Engineer: The target is a core-binding (CB) domain-containing protein from Bacillales, possibly just one domain of it: MEFGDFLRKNYHLGDKSVKDYISRLNVILNKGLYNGEKELTPSLIASVDREYPEDSHYRLTLKRYIEFQNKQKENRGGKNYG

The starting binder is an antibody Fv: VH: QVQLQESGPGLVKPSETLSLTCTVSGGSVSSSEYRWGWIRQPPGKGLEWIGSIYNSEITYYNPSLKSRVTISVDTSKNQFSLKMNSMTAADTAVYYCARQRRMVVSVFGDLEEYIFDYWGQGTLVTVSS VL: QSALTQPPSVSGAPGQRVAISCTGSSALIGDENYVHWYQQLPRTAPKLLIYGNSNRYSGVPDRFSGSQSGTSASLVITGLQPEDEADYFCQSFDTSTSTRVFGTGTKVTVL

How does it sit?

Analyst: The structures and binding changes here are all computed, and none is measured. H: and L: mark the heavy and light chains, each numbered sequentially, and unprefixed residues are the target's.

CDR-H3 lies against a target helix, with H:L111 on S56, H57 and L60, H:D110 paired with R64, and H:F108 reaching Y11. CDR-H2 and CDR-L3 meet the loop from P53 to D55. In CDR-L1, L:D31 and L:E32 engage the stretch from L13 to Y21.

Engineer: What happens with H:R35→L + L:D31→H?

Analyst: Predicted binding is greatly reduced. H:R35 in CDR-H1 hydrogen-bonds to the P53 backbone, and L:D31 to S17 and the G14 backbone. Leucine's side chain cannot hydrogen-bond, and histidine may fit poorly where a small carboxylate sits. The variant has no reliable placement, and either edit could be responsible.

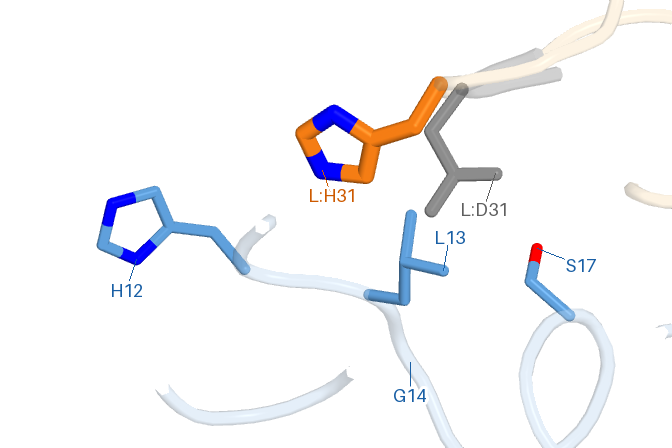
L:D31→H is shown with the old side chain gray, the new one orange, and target residues H12, L13, G14 and S17 blue. Here and below, any dashes link polar atoms that lie close in one sampled model; only those that persist from model to model count as bonds in the text.

Engineer: And L:D31→L + L:F93→Y?

Analyst: This is expected to be a much weaker binder than the start. Leucine gives up the aspartate's hydrogen bonds, while tyrosine adds a hydroxyl to a CDR-L3 ring lying against E54 and D55. Either could disturb the fit, but the new contacts are too uncertain to tell.

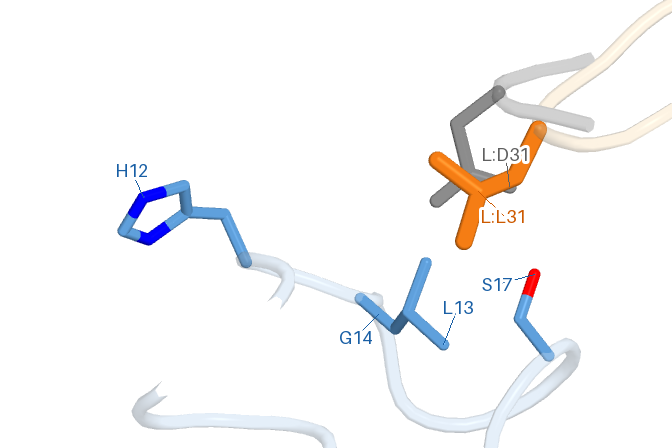
L:D31→L is overlaid on the earlier design's pose, beside H12, L13, G14 and S17.

Engineer: What about H:R101→L?

Analyst: Predicted binding is essentially unchanged. Neither side chain at this CDR-H3 position keeps contact with the target, which probably explains why losing the charge matters little. The start remains the running best.

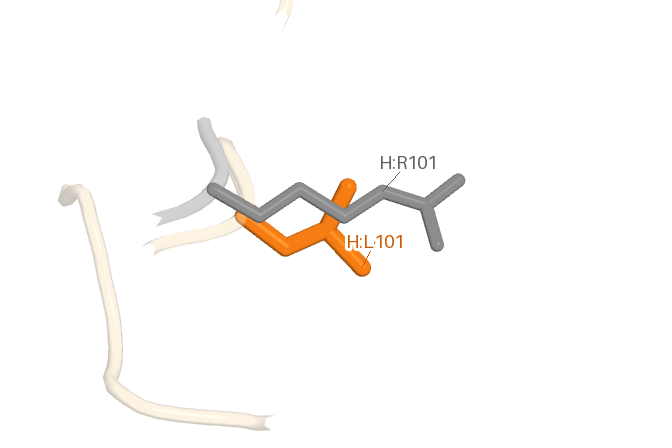
H:R101→L is shown, with no target residue near enough to draw.

Engineer: How does H:I58→G + L:D31→H fare?

Analyst: The pair is computed to be strongly unfavorable, with no dependable bound arrangement. Glycine removes the CDR-H2 side chain resting on P53, and histidine again replaces the aspartate at G14 and S17. Every variant lacking L:D31 does badly, which suggests that it matters, though each carries a second edit.

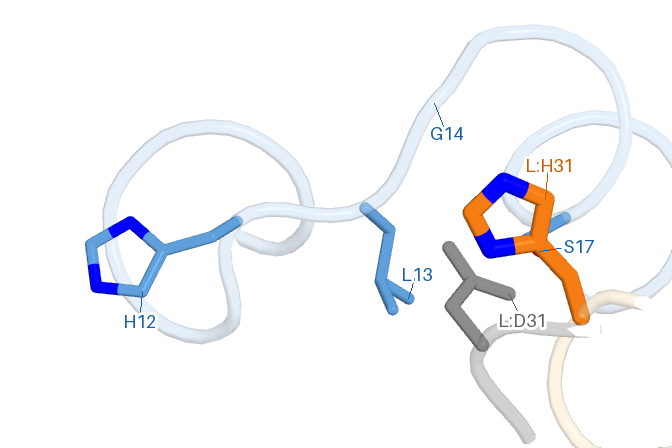
L:D31→H appears beside H12, L13, G14 and S17.

Engineer: What comes of H:F108→L + H:Y114→L?

Analyst: Predicted binding is improved, and this becomes the running best. Both edits lie in CDR-H3. H:L108 rests against Y11 as the phenylalanine does, and H:L114 grazes P53 and E54, whereas the tyrosine has no lasting contact. A smaller residue may let the loop settle better, but neither edit can be credited separately.

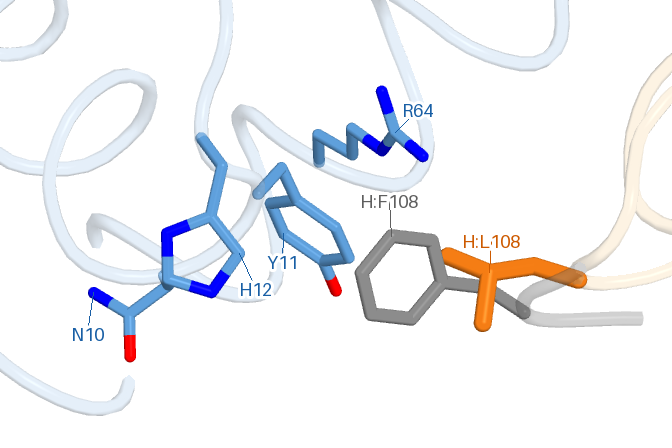
H:F108→L is shown with N10, Y11, H12 and R64.

Engineer: From there, what about H:L108→F + L:E32→D?

Analyst: This is expected to be a stronger binder, and both edits carry forward. The restored phenylalanine reaches H12 as well as Y11. Like the glutamate, L:D32 lies against L13 and Y21 and hydrogen-bonds to Y21 and, through backbone, to H57. It loses the R64 salt bridge but adds a hydrogen bond to H57.

Elsewhere, H:I58 gains contact with R50 and P53, and H:R102 pairs with D49, while H:R35 and L:R100 lose salt bridges to E54. The shorter acid may seat the antibody differently, though the returning ring could also contribute.

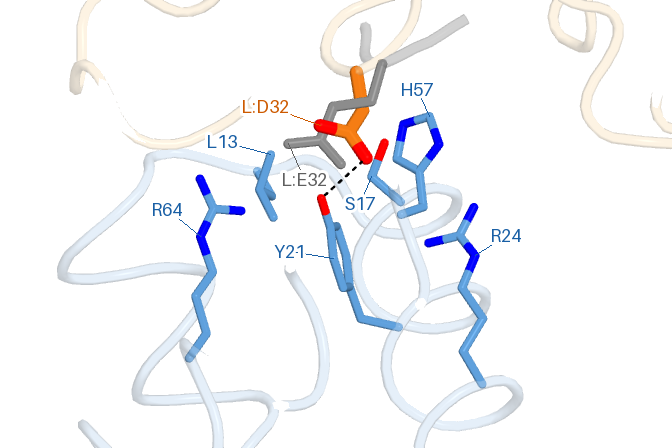
L:E32→D is shown among L13, S17, Y21, R24, H57 and R64.

Engineer: What does H:R102→I do?

Analyst: It reduces predicted binding. This CDR-H3 arginine forms a salt bridge with D49, hydrogen-bonds to S56 and lies along R59, whereas isoleucine only brushes R59. The arginine's contacts apparently outweigh any cost of sitting beside another positive charge.

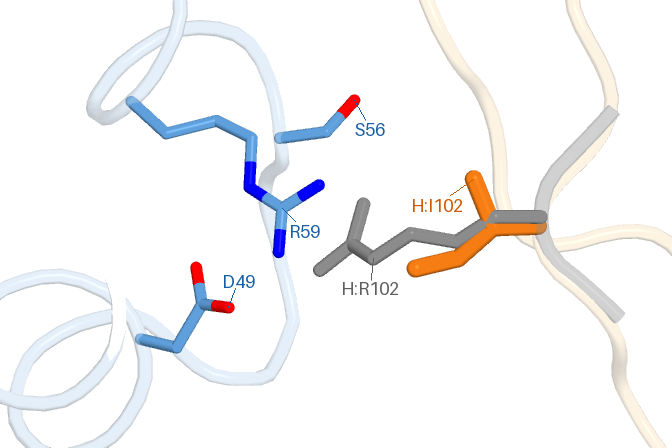
H:R102→I appears with D49, S56 and R59.

Engineer: And H:I58→E + L:D32→L?

Analyst: A much weaker binder is expected, and its position on the target is unresolved. Glutamate puts a charge where isoleucine rests against R50 and P53. Leucine is roughly aspartate's shape but cannot make its side-chain hydrogen bonds to Y21 and H57. Either mismatch could explain the loss.

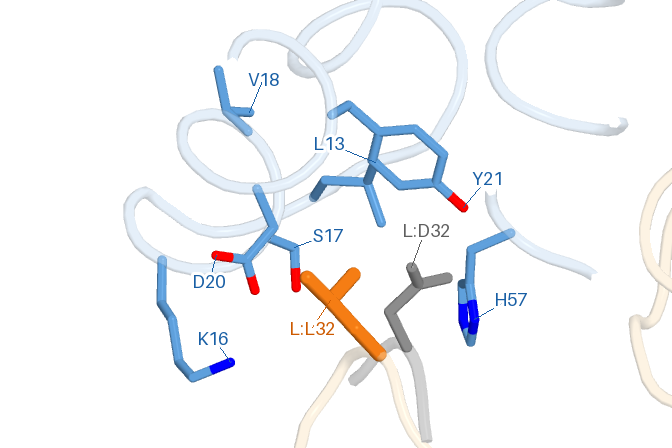
L:D32→L is laid onto the earlier design's pose, near L13, S17, Y21 and H57.

Engineer: How about H:F108→L + L:D32→F?

Analyst: Predicted binding falls sharply, leaving no trustworthy picture of the complex. Leucine may give up the ring's contact with H12, but H:L108 is tolerated in an earlier running best. Suspicion therefore falls on L:F32, a bulky nonpolar ring replacing the acid that bonds to Y21 and H57.

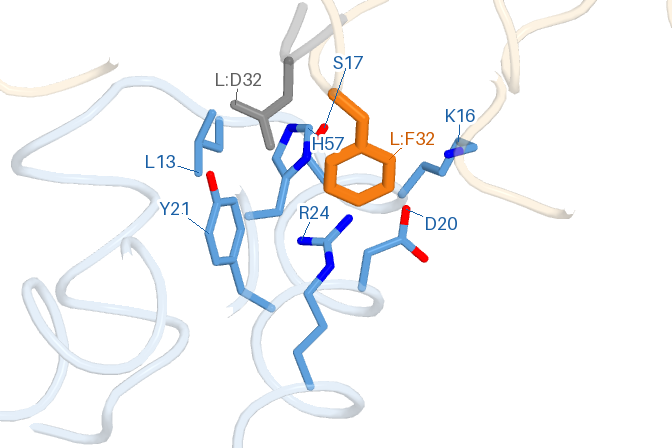
L:D32→F is superimposed on the earlier design's pose, near L13, D20, Y21, R24 and H57.

Engineer: What is the result of H:Y60→D + H:R102→D?

Analyst: It is computed to be highly unfavorable, and no clear binding mode emerges. H:Y60 in CDR-H2 covers P53 and E54, and H:R102 pairs with D49. Each aspartate would sit near a target acid, so repulsion plausibly adds to the lost contacts, despite the positive R59 nearby.

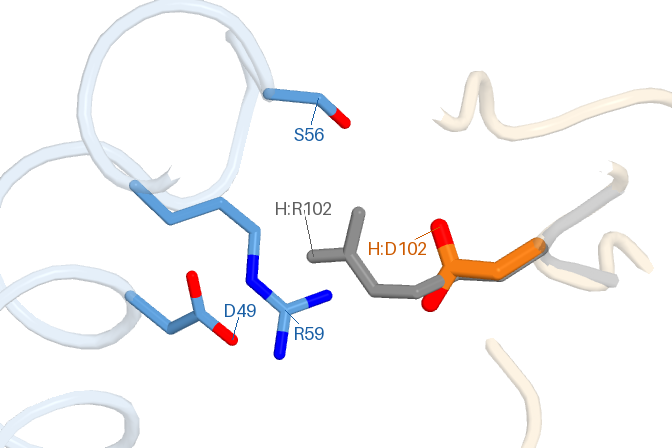
H:R102→D is placed on the earlier design's pose, with D49, S56 and R59.

Engineer: And H:Y54→M + H:Y60→V?

Analyst: Predicted binding stays about level, so the running best stands. In CDR-H2, methionine loses the tyrosine's faint touch on D49, and valine keeps E54 but not P53. H:R102 loses its bonds to D49 and S56, and H:I58 leaves R50. In return, H:R35 pairs with E54, H:W49 meets E54, and H:L111 meets S56. These shifts may cancel, and neither tyrosine appears essential here.

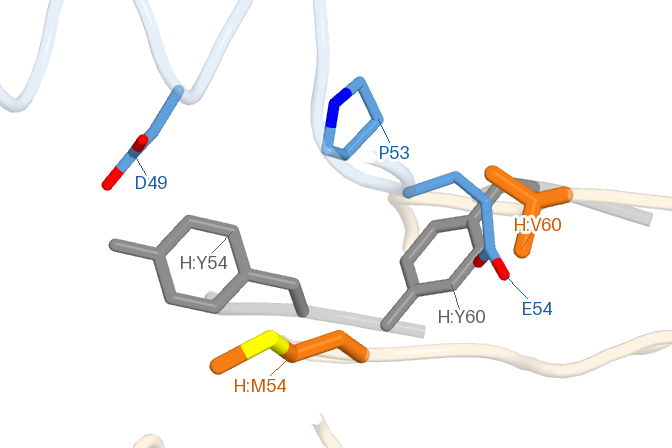
H:Y54→M + H:Y60→V is shown with D49, P53 and E54.

Engineer: What about H:D110→R?

Analyst: This variant is expected to bind far more weakly. The aspartate lies against L60 and forms salt bridges with K63 and R64. The arginine version cannot be placed with confidence, but the likely cause is a long, positive side chain facing a positive patch.

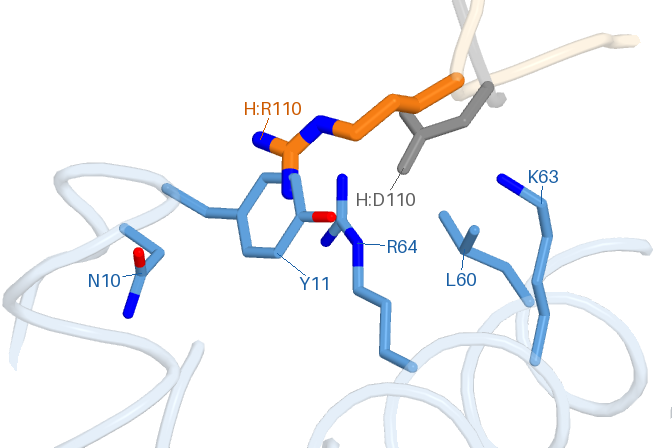
H:D110→R is overlaid on the earlier design's pose, near Y11, L60, K63 and R64.

Engineer: How does H:L114→I compare?

Analyst: It is computed to be about neutral and is not kept. Both isomers only skim P53 and S56, so their branching seems to matter little. H:D110 loses its salt bridge to K63 without evident cost.

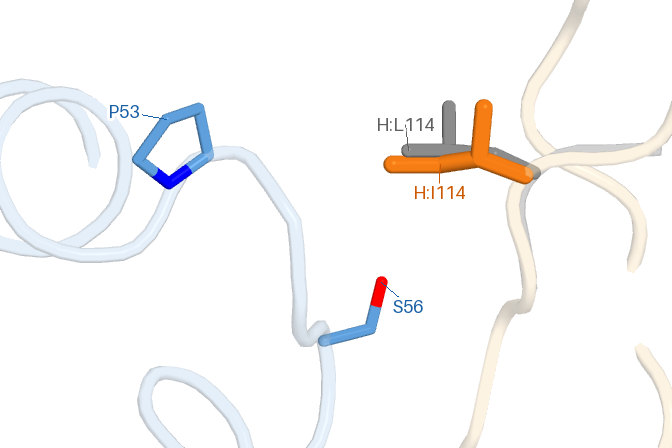
H:L114→I appears beside P53 and S56.

Engineer: What happens with H:S52→G?

Analyst: The edit is computed to be favorable and joins the running best. Neither residue at this CDR-H2 position holds a contact with the target. However, nearby H:Y54 now hydrogen-bonds to the D49 backbone and leans on P53, and L:S98 gains a hydrogen bond to D55. Glycine may supply room or backbone freedom that lets other residues settle.

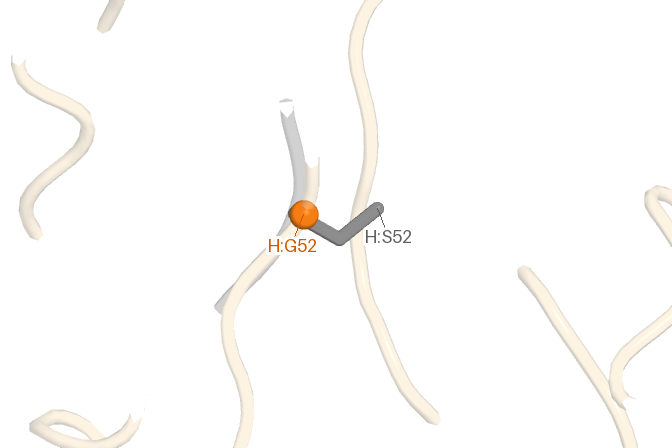
H:S52→G is shown, with no target residue close enough to include.

Engineer: And L:D32→H?

Analyst: Predicted binding is severely reduced, and the bound arrangement becomes uncertain. Histidine can hydrogen-bond, but it is larger than aspartate and lacks the negative charge. Together with the leucine and phenylalanine variants, this lone edit suggests that the site among L13, Y21 and H57 prefers a carboxylate.

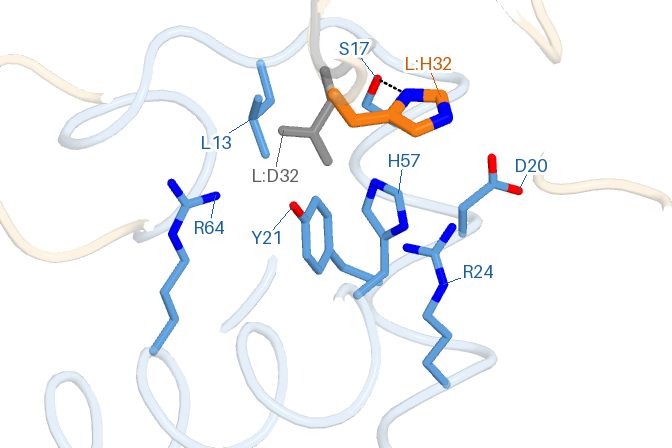
L:D32→H is shown among L13, Y21, R24, H57 and R64.

Engineer: What does L:T95→H give?

Analyst: It is expected to give a much weaker binder. This CDR-L3 threonine hydrogen-bonds to K16. Histidine instead bonds to D55 and lies against D55 and H57, while L:S98 loses its hold on D55 and H:Y54 its bond to the D49 backbone. The ring seems to win its contacts by displacing more useful ones.

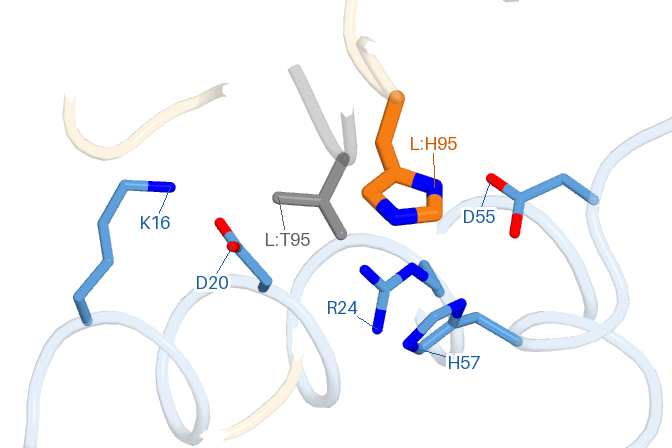
L:T95→H appears with K16, D20, R24, D55 and H57.

Engineer: Which design is best overall?

Analyst: The one carrying H:S52→G + H:Y114→L + L:E32→D. It is expected to be a far stronger binder than the start, with moderate confidence in the modelled interface.

Its sequence is: VH: QVQLQESGPGLVKPSETLSLTCTVSGGSVSSSEYRWGWIRQPPGKGLEWIGGIYNSEITYYNPSLKSRVTISVDTSKNQFSLKMNSMTAADTAVYYCARQRRMVVSVFGDLEELIFDYWGQGTLVTVSS VL: QSALTQPPSVSGAPGQRVAISCTGSSALIGDDNYVHWYQQLPRTAPKLLIYGNSNRYSGVPDRFSGSQSGTSASLVITGLQPEDEADYFCQSFDTSTSTRVFGTGTKVTVL

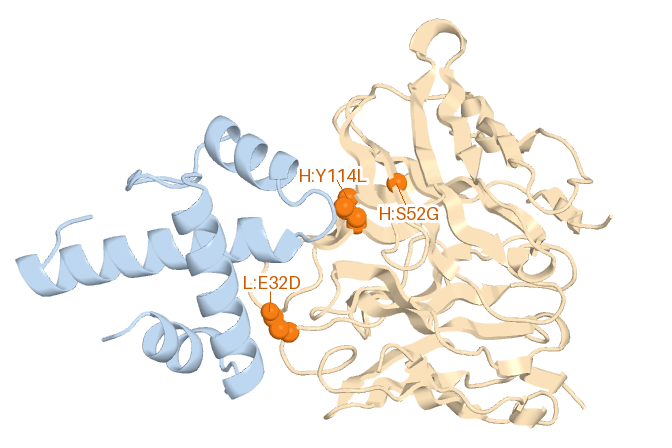
The whole final complex is shown with the target pale blue, the binder pale orange, and side chains that differ from the start as orange spheres.

Engineer: So what does this target want from a binder?

Analyst: The predictions favor well-placed acids: H:D110 facing K63 and R64, L:D32 bonding to Y21 and H57, and probably L:D31 at G14 and S17. They also favor arginine at H:102, reaching D49 and S56, and a small polar threonine at L:95 beside K16.

Nonpolar contact comes from H:L111 on the helix, H:I58 on P53, and phenylalanine or leucine at H:108 against Y11. Glycine suits H:52, apparently indirectly, while leucine and isoleucine serve equally at H:114.

The predictions argue against a positive charge at H:110, nonpolar or ring-shaped replacements for the CDR-L1 acids, loss of the H:102 arginine, and histidine at L:95.